# Fitting a minibinder to a Corynebacterium helix-turn-helix regulator

We start with a 64-residue minibinder whose two helices lie against a helix-turn-helix transcriptional regulator from Corynebacterium.

Target: MNEPAVVVRGRENDPLALLKSNEASRKLLKAVADKWVILILLTLDQEPKRYSEILNSVEGISQKVLSQRLTMLTDSGMMTRTSYPETPPRVVYTLTDLGRSAVPAAETMALWVHDNVATVMAARS

Starting binder: SILAKMSDEELEEYIQYRWAALLLESLYNYHKKNGNIYSPETMESIKGLIELAKEEVKELEEAQ

Predicted complex (target, then binder):
């Protein structure tokens, strides 16, 4: 003896069980498991961009979804939203150092999809 | 390939979990290198989410 009964020890000390019981952790997982975030990060890695430039660069994204993702990325500290006092105001989105640190992961994932998904798509005519 | 055997739904989940693991590892490593972006509790949660995402990827691969 023993670890306490295997079921109890597994449930109480199991990282998966702890994460599933933590609303903040589940919210974080949902926020980061998002294909649009990959594309937004790669687009902004080139240079800071206005909303319309991001919308045009990320093919297929709706304005509603883009706005939601930009708000989430800004709130998480991965980018900043800067409003310049012009007429009309010029709003620019810029990656922070934290956001830029995730670009290699986004690049890795994008390359993996390109290298592997083409084969799968060819098989599904 | 194993990806060709996956349903559209399974492939979408597979891509999402692979992405989540890579992104969370990047955030975790950034904190380790630069310090104090996240609380210890948040760092533990991120570590557990990485493990969850990797386990989901493995389960999808093994189900084929």
């Amino acid at each position: 003896m023993n670890e306490p009964a295997v079921v109890v020890r597994g449930r109480e000390n199991d990282p998966l069980a702890l994460l599933k019981s933590n609303e903040a952790s589940r919210k974080l997982l949902k926020a980061v498991a998002d294909k649009w975030v990959i594309l937004i990060l790669l687009t902004l890695d080139q240079e800071p961009k206005r909303y319309s430039e991001i919308l045009n660069s990320v093919e297929g994204i709706s304005q509603k979804v883009l706005s939601q993702r930009l708000t989430m990325l800004t709130d998480s500290g991965m980018m900043t939203r800067t409003s310049y006092p012009e007429t009309p105001p010029r709003v620019v989105y810029t990656l922070t150092d934290l956001g830029r640190s995730a670009v290699p992961a986004a690049e890795t994932m994008a390359l993996w999809v390109h290298d592997n998904v083409a084969t799968v798509m060819a098989a599904r005519s | 390939s194993i990806l060709a055997k996956m349903s559209d739904e399974e492939l979408e989940e597979y891509i999402q979990y692979r992405w989540a693991a890579l992104l969370l590892e990047s955030l975790y490593n950034y904190h380790k290198k630069n310090g104090n972006i996240y609380s210890p509790e948040t760092m533990e949660s991120i570590k557990g989410l990485i493990e969850l995402a990797k386990e989901e990827v493995k389960e999808l691969e093994e189900a084929q």

Every structure and change in binding here is a prediction, with nothing measured.

The binder's first helix makes most of the contact. Its Trp19 nestles among the target's Val37, Ile38, Leu41 and Met109, and its Tyr30 lies against the target's Asp97, Leu98 and Ser101. Near the binder's N-terminus, Asp8 forms a salt bridge with target Arg124, while the second helix rests on target Leu19 and Leu29.

We compare each candidate with the incumbent, the best design so far.

## L3E/I37M

The L3E/I37M variant probably binds far worse, by prediction. Binder Leu3 rests against the target's Trp112, Asn116 and Val120, while binder Ile37 only grazes target Leu98. The candidate cannot be placed reliably, but a charge on that largely greasy patch is a plausible liability.

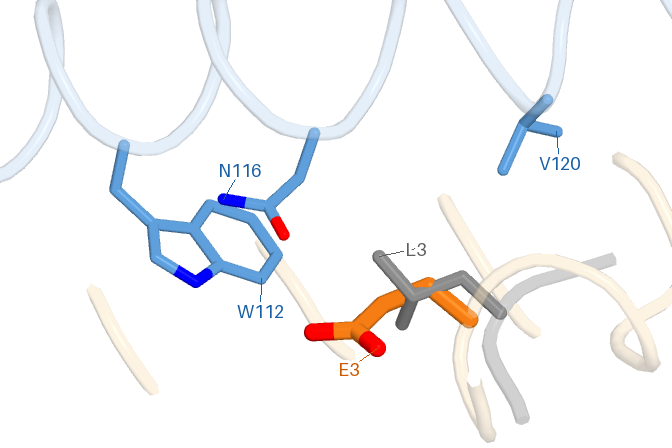
L3E overlaid on the earlier pose near target Trp112, Asn116 and Val120, with the old side chain gray, the new one orange and target residues blue. Dashes in these pictures mark polar contacts in a single prediction; the discussion ignores those that don't recur across predictions.

## L22I/Y30L/L49P

Against the incumbent, L22I/Y30L/L49P sharply lowers predicted affinity. All three binder positions touch the target beforehand: Leu22 at Met109, Tyr30 around Leu98, and Leu49 at Leu19 and Leu29. No dependable pose emerges. Proline lacks the backbone hydrogen a helix needs, so it may disrupt the second helix.

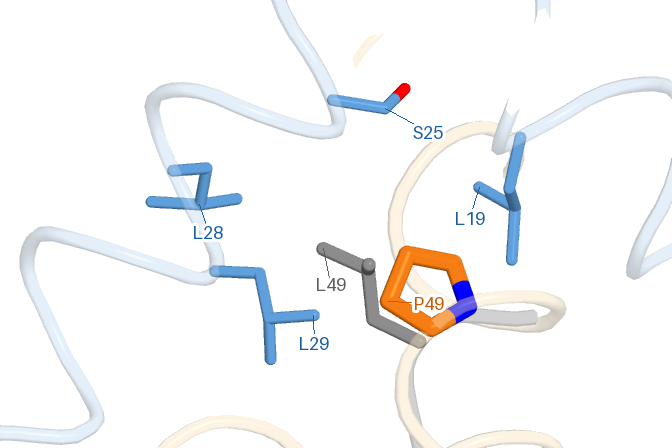
L49P overlaid on the earlier pose, with target Leu19, Ser25, Leu28 and Leu29.

## D8Q/L11Q/Y14W/Y30M

With D8Q/L11Q/Y14W/Y30M, modelled association is strongly disfavored. The binder gives up the charge paired with target Arg124, makes position 11 polar, enlarges the ring beside target Trp112 and loses the ring beside target Leu98. With the pose uncertain, we cannot apportion blame.

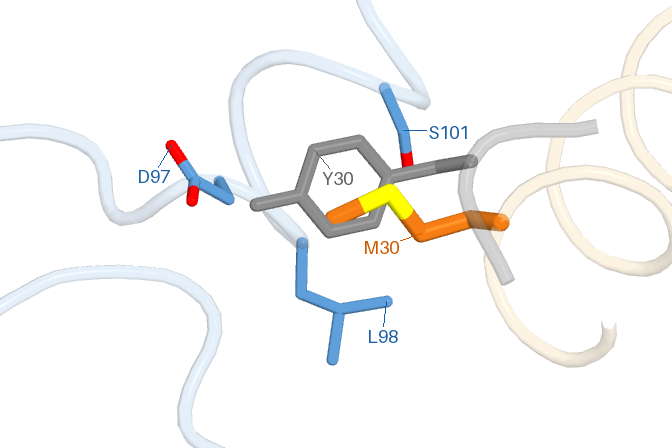
Y30M beside target Asp97, Leu98 and Ser101.

## S26A/Y30F

Put simply, S26A/Y30F is predicted to make the binder stick more tightly, and it becomes the incumbent. Each substitution removes a hydroxyl. Binder Phe30 keeps the tyrosine's contacts with target Asp97, Leu98 and Ser101, while binder Ala26 touches target Ala102 more lightly than serine did. Less polar surface to bury, or alanine's preference for helices, could explain the gain.

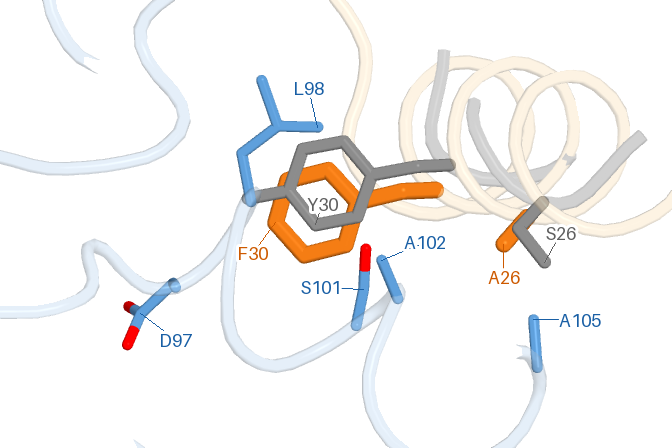
Y30F and S26A with target Asp97, Leu98, Ser101, Ala102 and Ala105.

## L11F/E51K

After L11F/E51K, computed affinity is lower. Binder Phe11 keeps the leucine's contact with target Val120 and adds target Arg124, while binder position 51 stays clear of the interface. These contacts don't explain the decline.

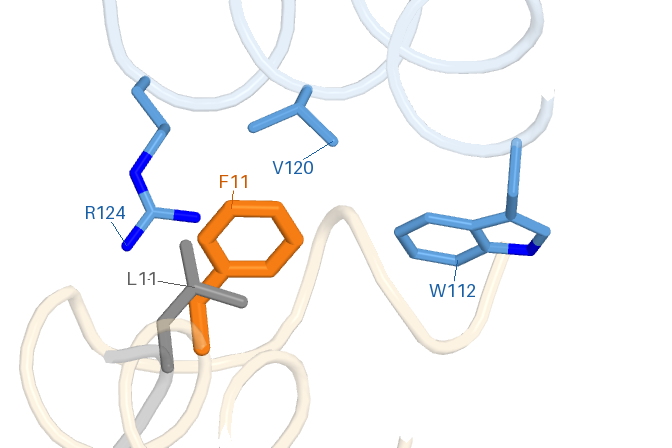
L11F with target Trp112, Val120 and Arg124.

## M6P/L11T/Q16E/F30Y

We expect the M6P/L11T/Q16E/F30Y variant to bind far worse. It has no trustworthy pose. Proline constrains the binder's backbone where it hydrogen-bonds to target Arg124, threonine offers target Val120 less greasy surface, and glutamate brings charge beside target Ala33. The hydroxyl also returns at binder position 30, though the starting design accommodates it.

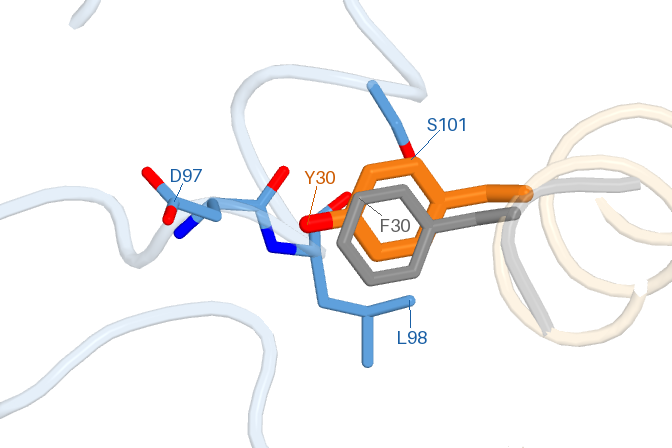
F30Y overlaid on the earlier pose, with target Asp97, Leu98 and Ser101.

## Y17L/L23F

Relative to the incumbent, Y17L/L23F greatly lowers predicted affinity. Binder Leu17 only brushes target Leu29, which the tyrosine covered. Binder Phe23 reaches beyond target Val32 to Met78 and Ala102. Either the weakened contact or crowding by the new ring could be responsible; touching more residues need not mean fitting better.

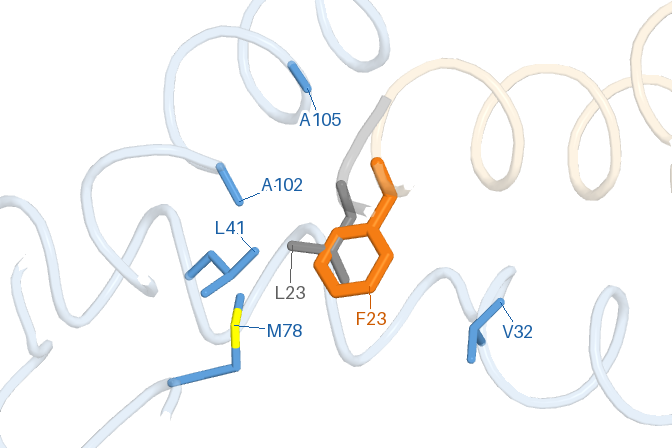
L23F among target Val32, Leu41, Met78, Ala102 and Ala105.

## Y38K/E59K

For the binder carrying Y38K/E59K, association is computed to be heavily disfavored. Binder Tyr38 lightly touches target Ser76 and Leu98, and lysine loses that contact. Binder position 59 has no lasting contact either way. So small a change hardly explains the drop, though the shift toward positive charge may matter.

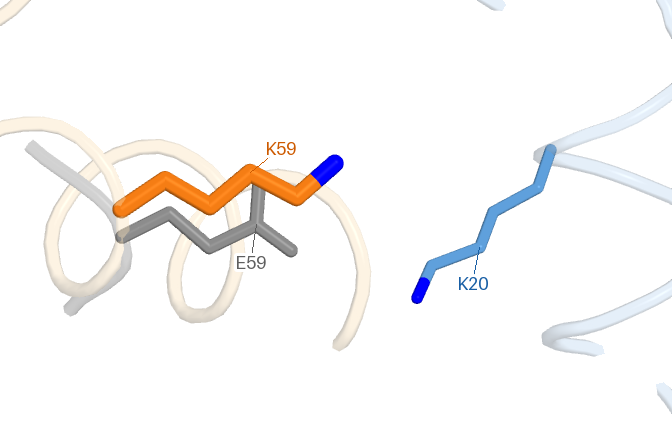
E59K with target Lys20.

## I15F/R18M/I37P/G48A

I15F/R18M/I37P/G48A should make the binder stick more tightly, according to the prediction, and we carry all four substitutions forward. Binder Phe15 keeps the isoleucine's contacts with target Met109 and Trp112 and adds Ile38 and Val113. Binder Met18 covers the same target Met109 and Trp112 as arginine did, without the charge. Both suit this hydrophobic patch. Binder Pro37 and Ala48 make no lasting contact but might stiffen the loop and helix, so the credit stays shared.

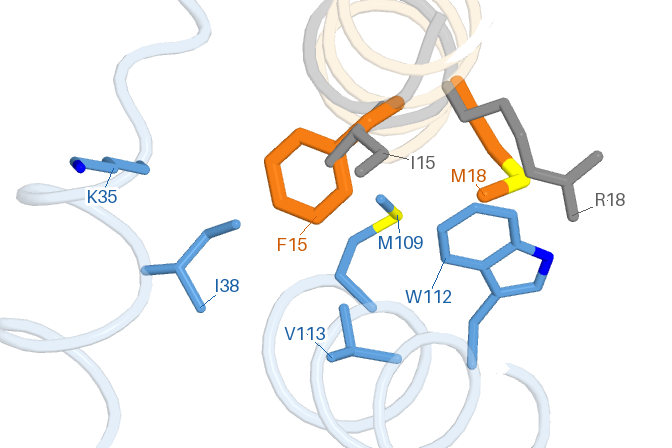
I15F and R18M with target Lys35, Ile38, Met109, Trp112 and Val113.

## Q16D/L24I/F30V/S45L

After Q16D/L24I/F30V/S45L, predicted affinity is much lower, and the binder's placement is unresolved. Of these binder residues, only Phe30 has substantial contact beforehand, around target Leu98. Valine has less reach, and it and aspartate are both poor helix formers.

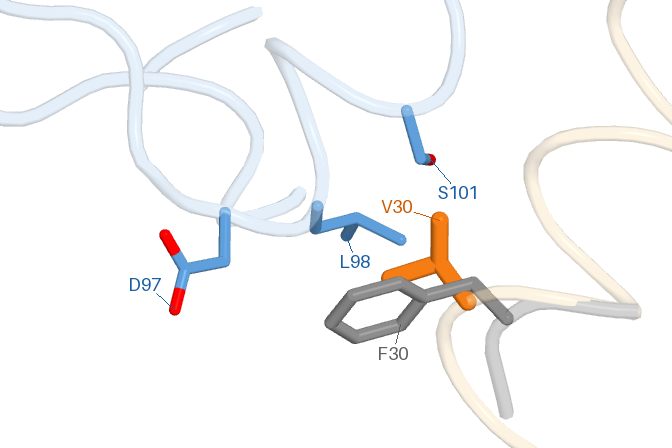
F30V overlaid on the earlier pose, with target Asp97, Leu98 and Ser101.

## D8L/N36G/L52F

The D8L/N36G/L52F variant probably binds better in the model, and takes over as incumbent. Binder Leu8 trades the salt bridge for packing against target Arg124, and binder Phe52 loses the leucine's contacts with target Ser25 and Leu29.

So where might the gain come from? Binder Gly36 makes no lasting contact itself, but its neighbors Pro37 and Tyr38 now settle against target Leu98, and Tyr38 hydrogen-bonds to the backbone of target Ser76. Glycine may let the loop turn more comfortably, although its effect is not isolated.

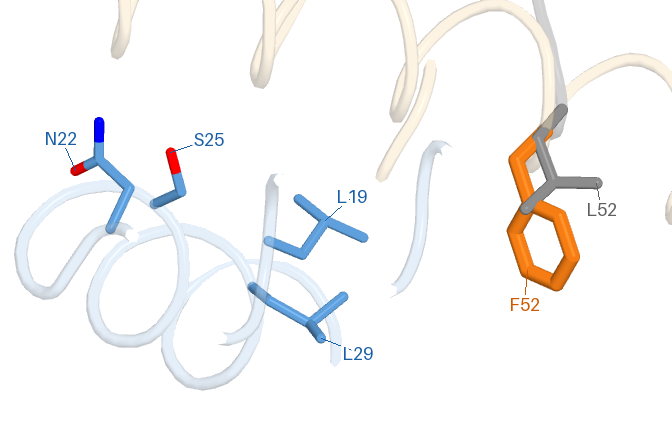
L52F with target Leu19, Asn22, Ser25 and Leu29.

## L22A/L24R/A26F/P37G

With the incumbent as baseline, L22A/L24R/A26F/P37G steeply lowers expected affinity. No convincing pose is found, and there are several suspects. The binder loses bulk against target Ala105, Thr108 and Met109, puts charge beside target Val32, adds a ring near target Ala102 and loosens the loop at target Leu98.

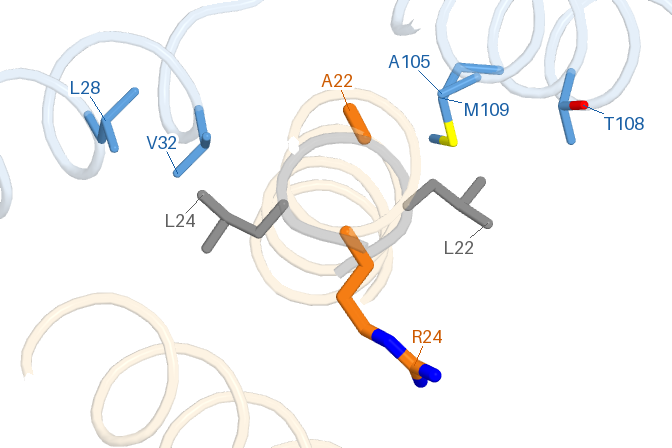
L22A and L24R overlaid on the earlier pose, with target Leu28, Val32, Ala105, Thr108 and Met109.

## L11I/Y14L/Y38K/L49Y

With L11I/Y14L/Y38K/L49Y, predicted association is disfavored relative to the incumbent. Binder Ile11 and Leu14 still meet target Val120 and Trp112 respectively, and binder Tyr49 adds target Ser25. Binder Lys38, however, loses the tyrosine's hydrogen bond and its contacts with target Leu28 and Leu98, which seems the likeliest cost.

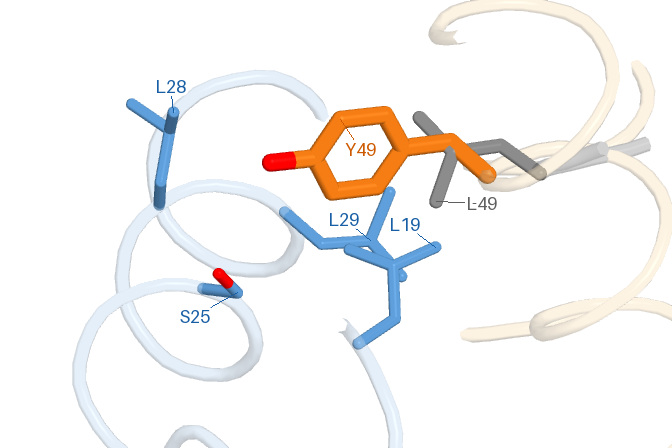
L49Y with target Leu19, Ser25, Leu28 and Leu29.

## H31N/T42I/E55A/E56K

Put simply, H31N/T42I/E55A/E56K leaves the modelled binder sticking about as before, and the incumbent stays. Binder Ile42 picks up target Glu3, binder Asn31 skims target Leu98, and binder positions 55 and 56 remain off the interface. These peripheral sites appear tolerant.

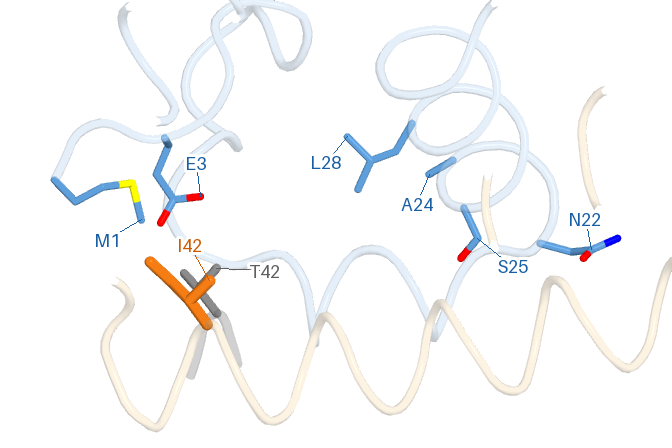
T42I with target Met1, Glu3, Asn22, Ala24, Ser25 and Leu28.

## Y14R/Y38M

After Y14R/Y38M, computed affinity is far lower, with no reliable pose. The binder loses one ring against target Trp112 and another between target Leu28 and Leu98. Methionine is greasy, but cannot supply tyrosine's hydrogen bond to target Ser76.

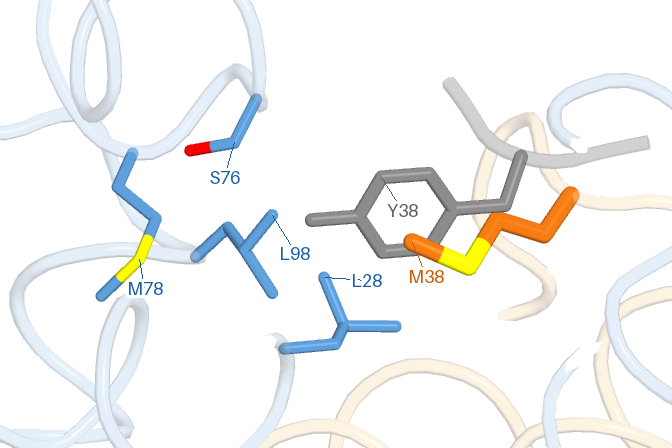
Y38M with target Leu28, Ser76, Met78 and Leu98.

## L3V/L11F/Y38S

The L3V/L11F/Y38S variant is predicted to bind far worse. Binder Val3 trades target Asn116 for Thr119, and binder Phe11 adds target Trp112. Binder Ser38 retains a hydroxyl but none of the tyrosine's contacts, and binder Pro37 leaves target Leu98. Serine is presumably too short to hold the loop there.

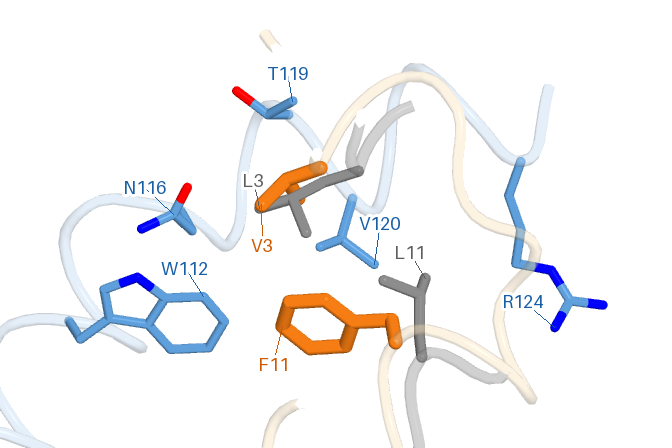
L3V and L11F with target Trp112, Asn116, Thr119, Val120 and Arg124.

## P37E/E41R

Measured against the incumbent only in the model, P37E/E41R lowers affinity by a wide margin. Binder Arg41 gains target Pro15, but binder positions 37 and 38 both stop packing against target Leu98. Again a predicted loss accompanies a disturbed loop, suggesting that its seating matters.

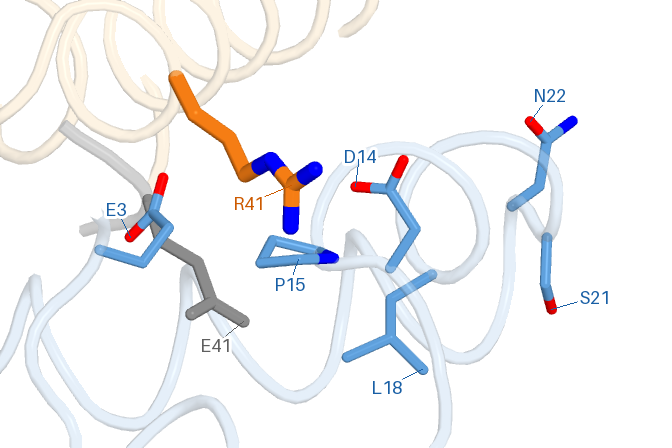
E41R with target Glu3, Asp14, Pro15, Leu18, Ser21 and Asn22.

## L11F/L23H/L24M

For the binder carrying L11F/L23H/L24M, predicted association is strongly disfavored, and the pose is undetermined. Binder Leu23 and Leu24 both rest on target Val32, where a polar histidine may fit poorly. Phenylalanine also returns to binder position 11, beside target Val120.

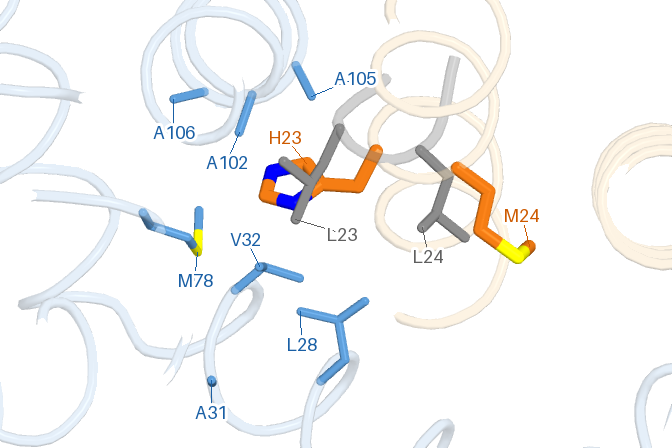
L23H and L24M overlaid on the earlier pose, with target Leu28, Ala31, Val32, Met78, Ala102, Ala105 and Ala106.

## What this target wants

The best design combines S26A/Y30F, I15F/R18M/I37P/G48A and D8L/N36G/L52F. Its interface is confidently modelled, and its predicted binding is far better than at the start.

Final binder: SILAKMSLEELEEYFQYMWAALLLEALYNFHKKNGGPYSPETMESIKALIEFAKEEVKELEEAQ

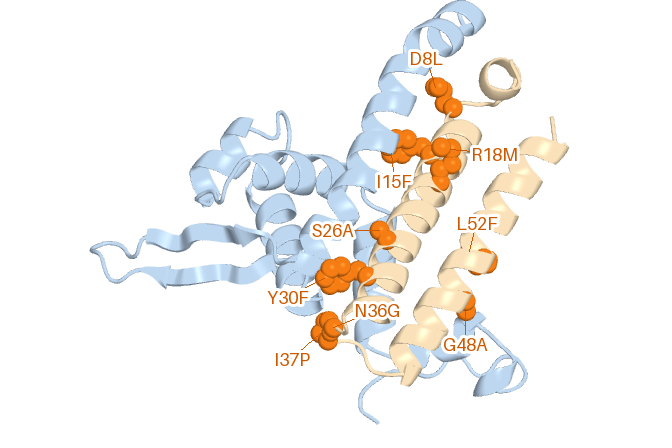
The final complex, with the target pale blue, the binder pale orange and side chains that differ from the start as orange spheres.

The predictions favor a hydrophobic face along the binder's first helix. Binder Trp19, never substituted, sits at its center and hydrogen-bonds to the target's backbone at Val32 and Asp34. The target patch around Met109 and Trp112 takes binder rings at 14 and 15, an uncharged methionine at 18, and leucines at 3 and 22. Binder leucines at 11, 23, 24 and 49 cover target Val120, Val32, Leu19 and Leu29, and position 26 stays small.

Around target Leu98, the predictions favor binder Leu27, Phe30 and a Gly36-Pro37-Tyr38 loop, whose tyrosine offers both a ring and a hydrogen bond. The binder's salt bridge to target Arg124 appears dispensable.

They argue against charge on the hydrophobic patches, proline within the second helix, extra bulk at binder positions 11 and 23, and replacing binder Tyr38. Because every candidate combines substitutions, each of these preferences remains an inference.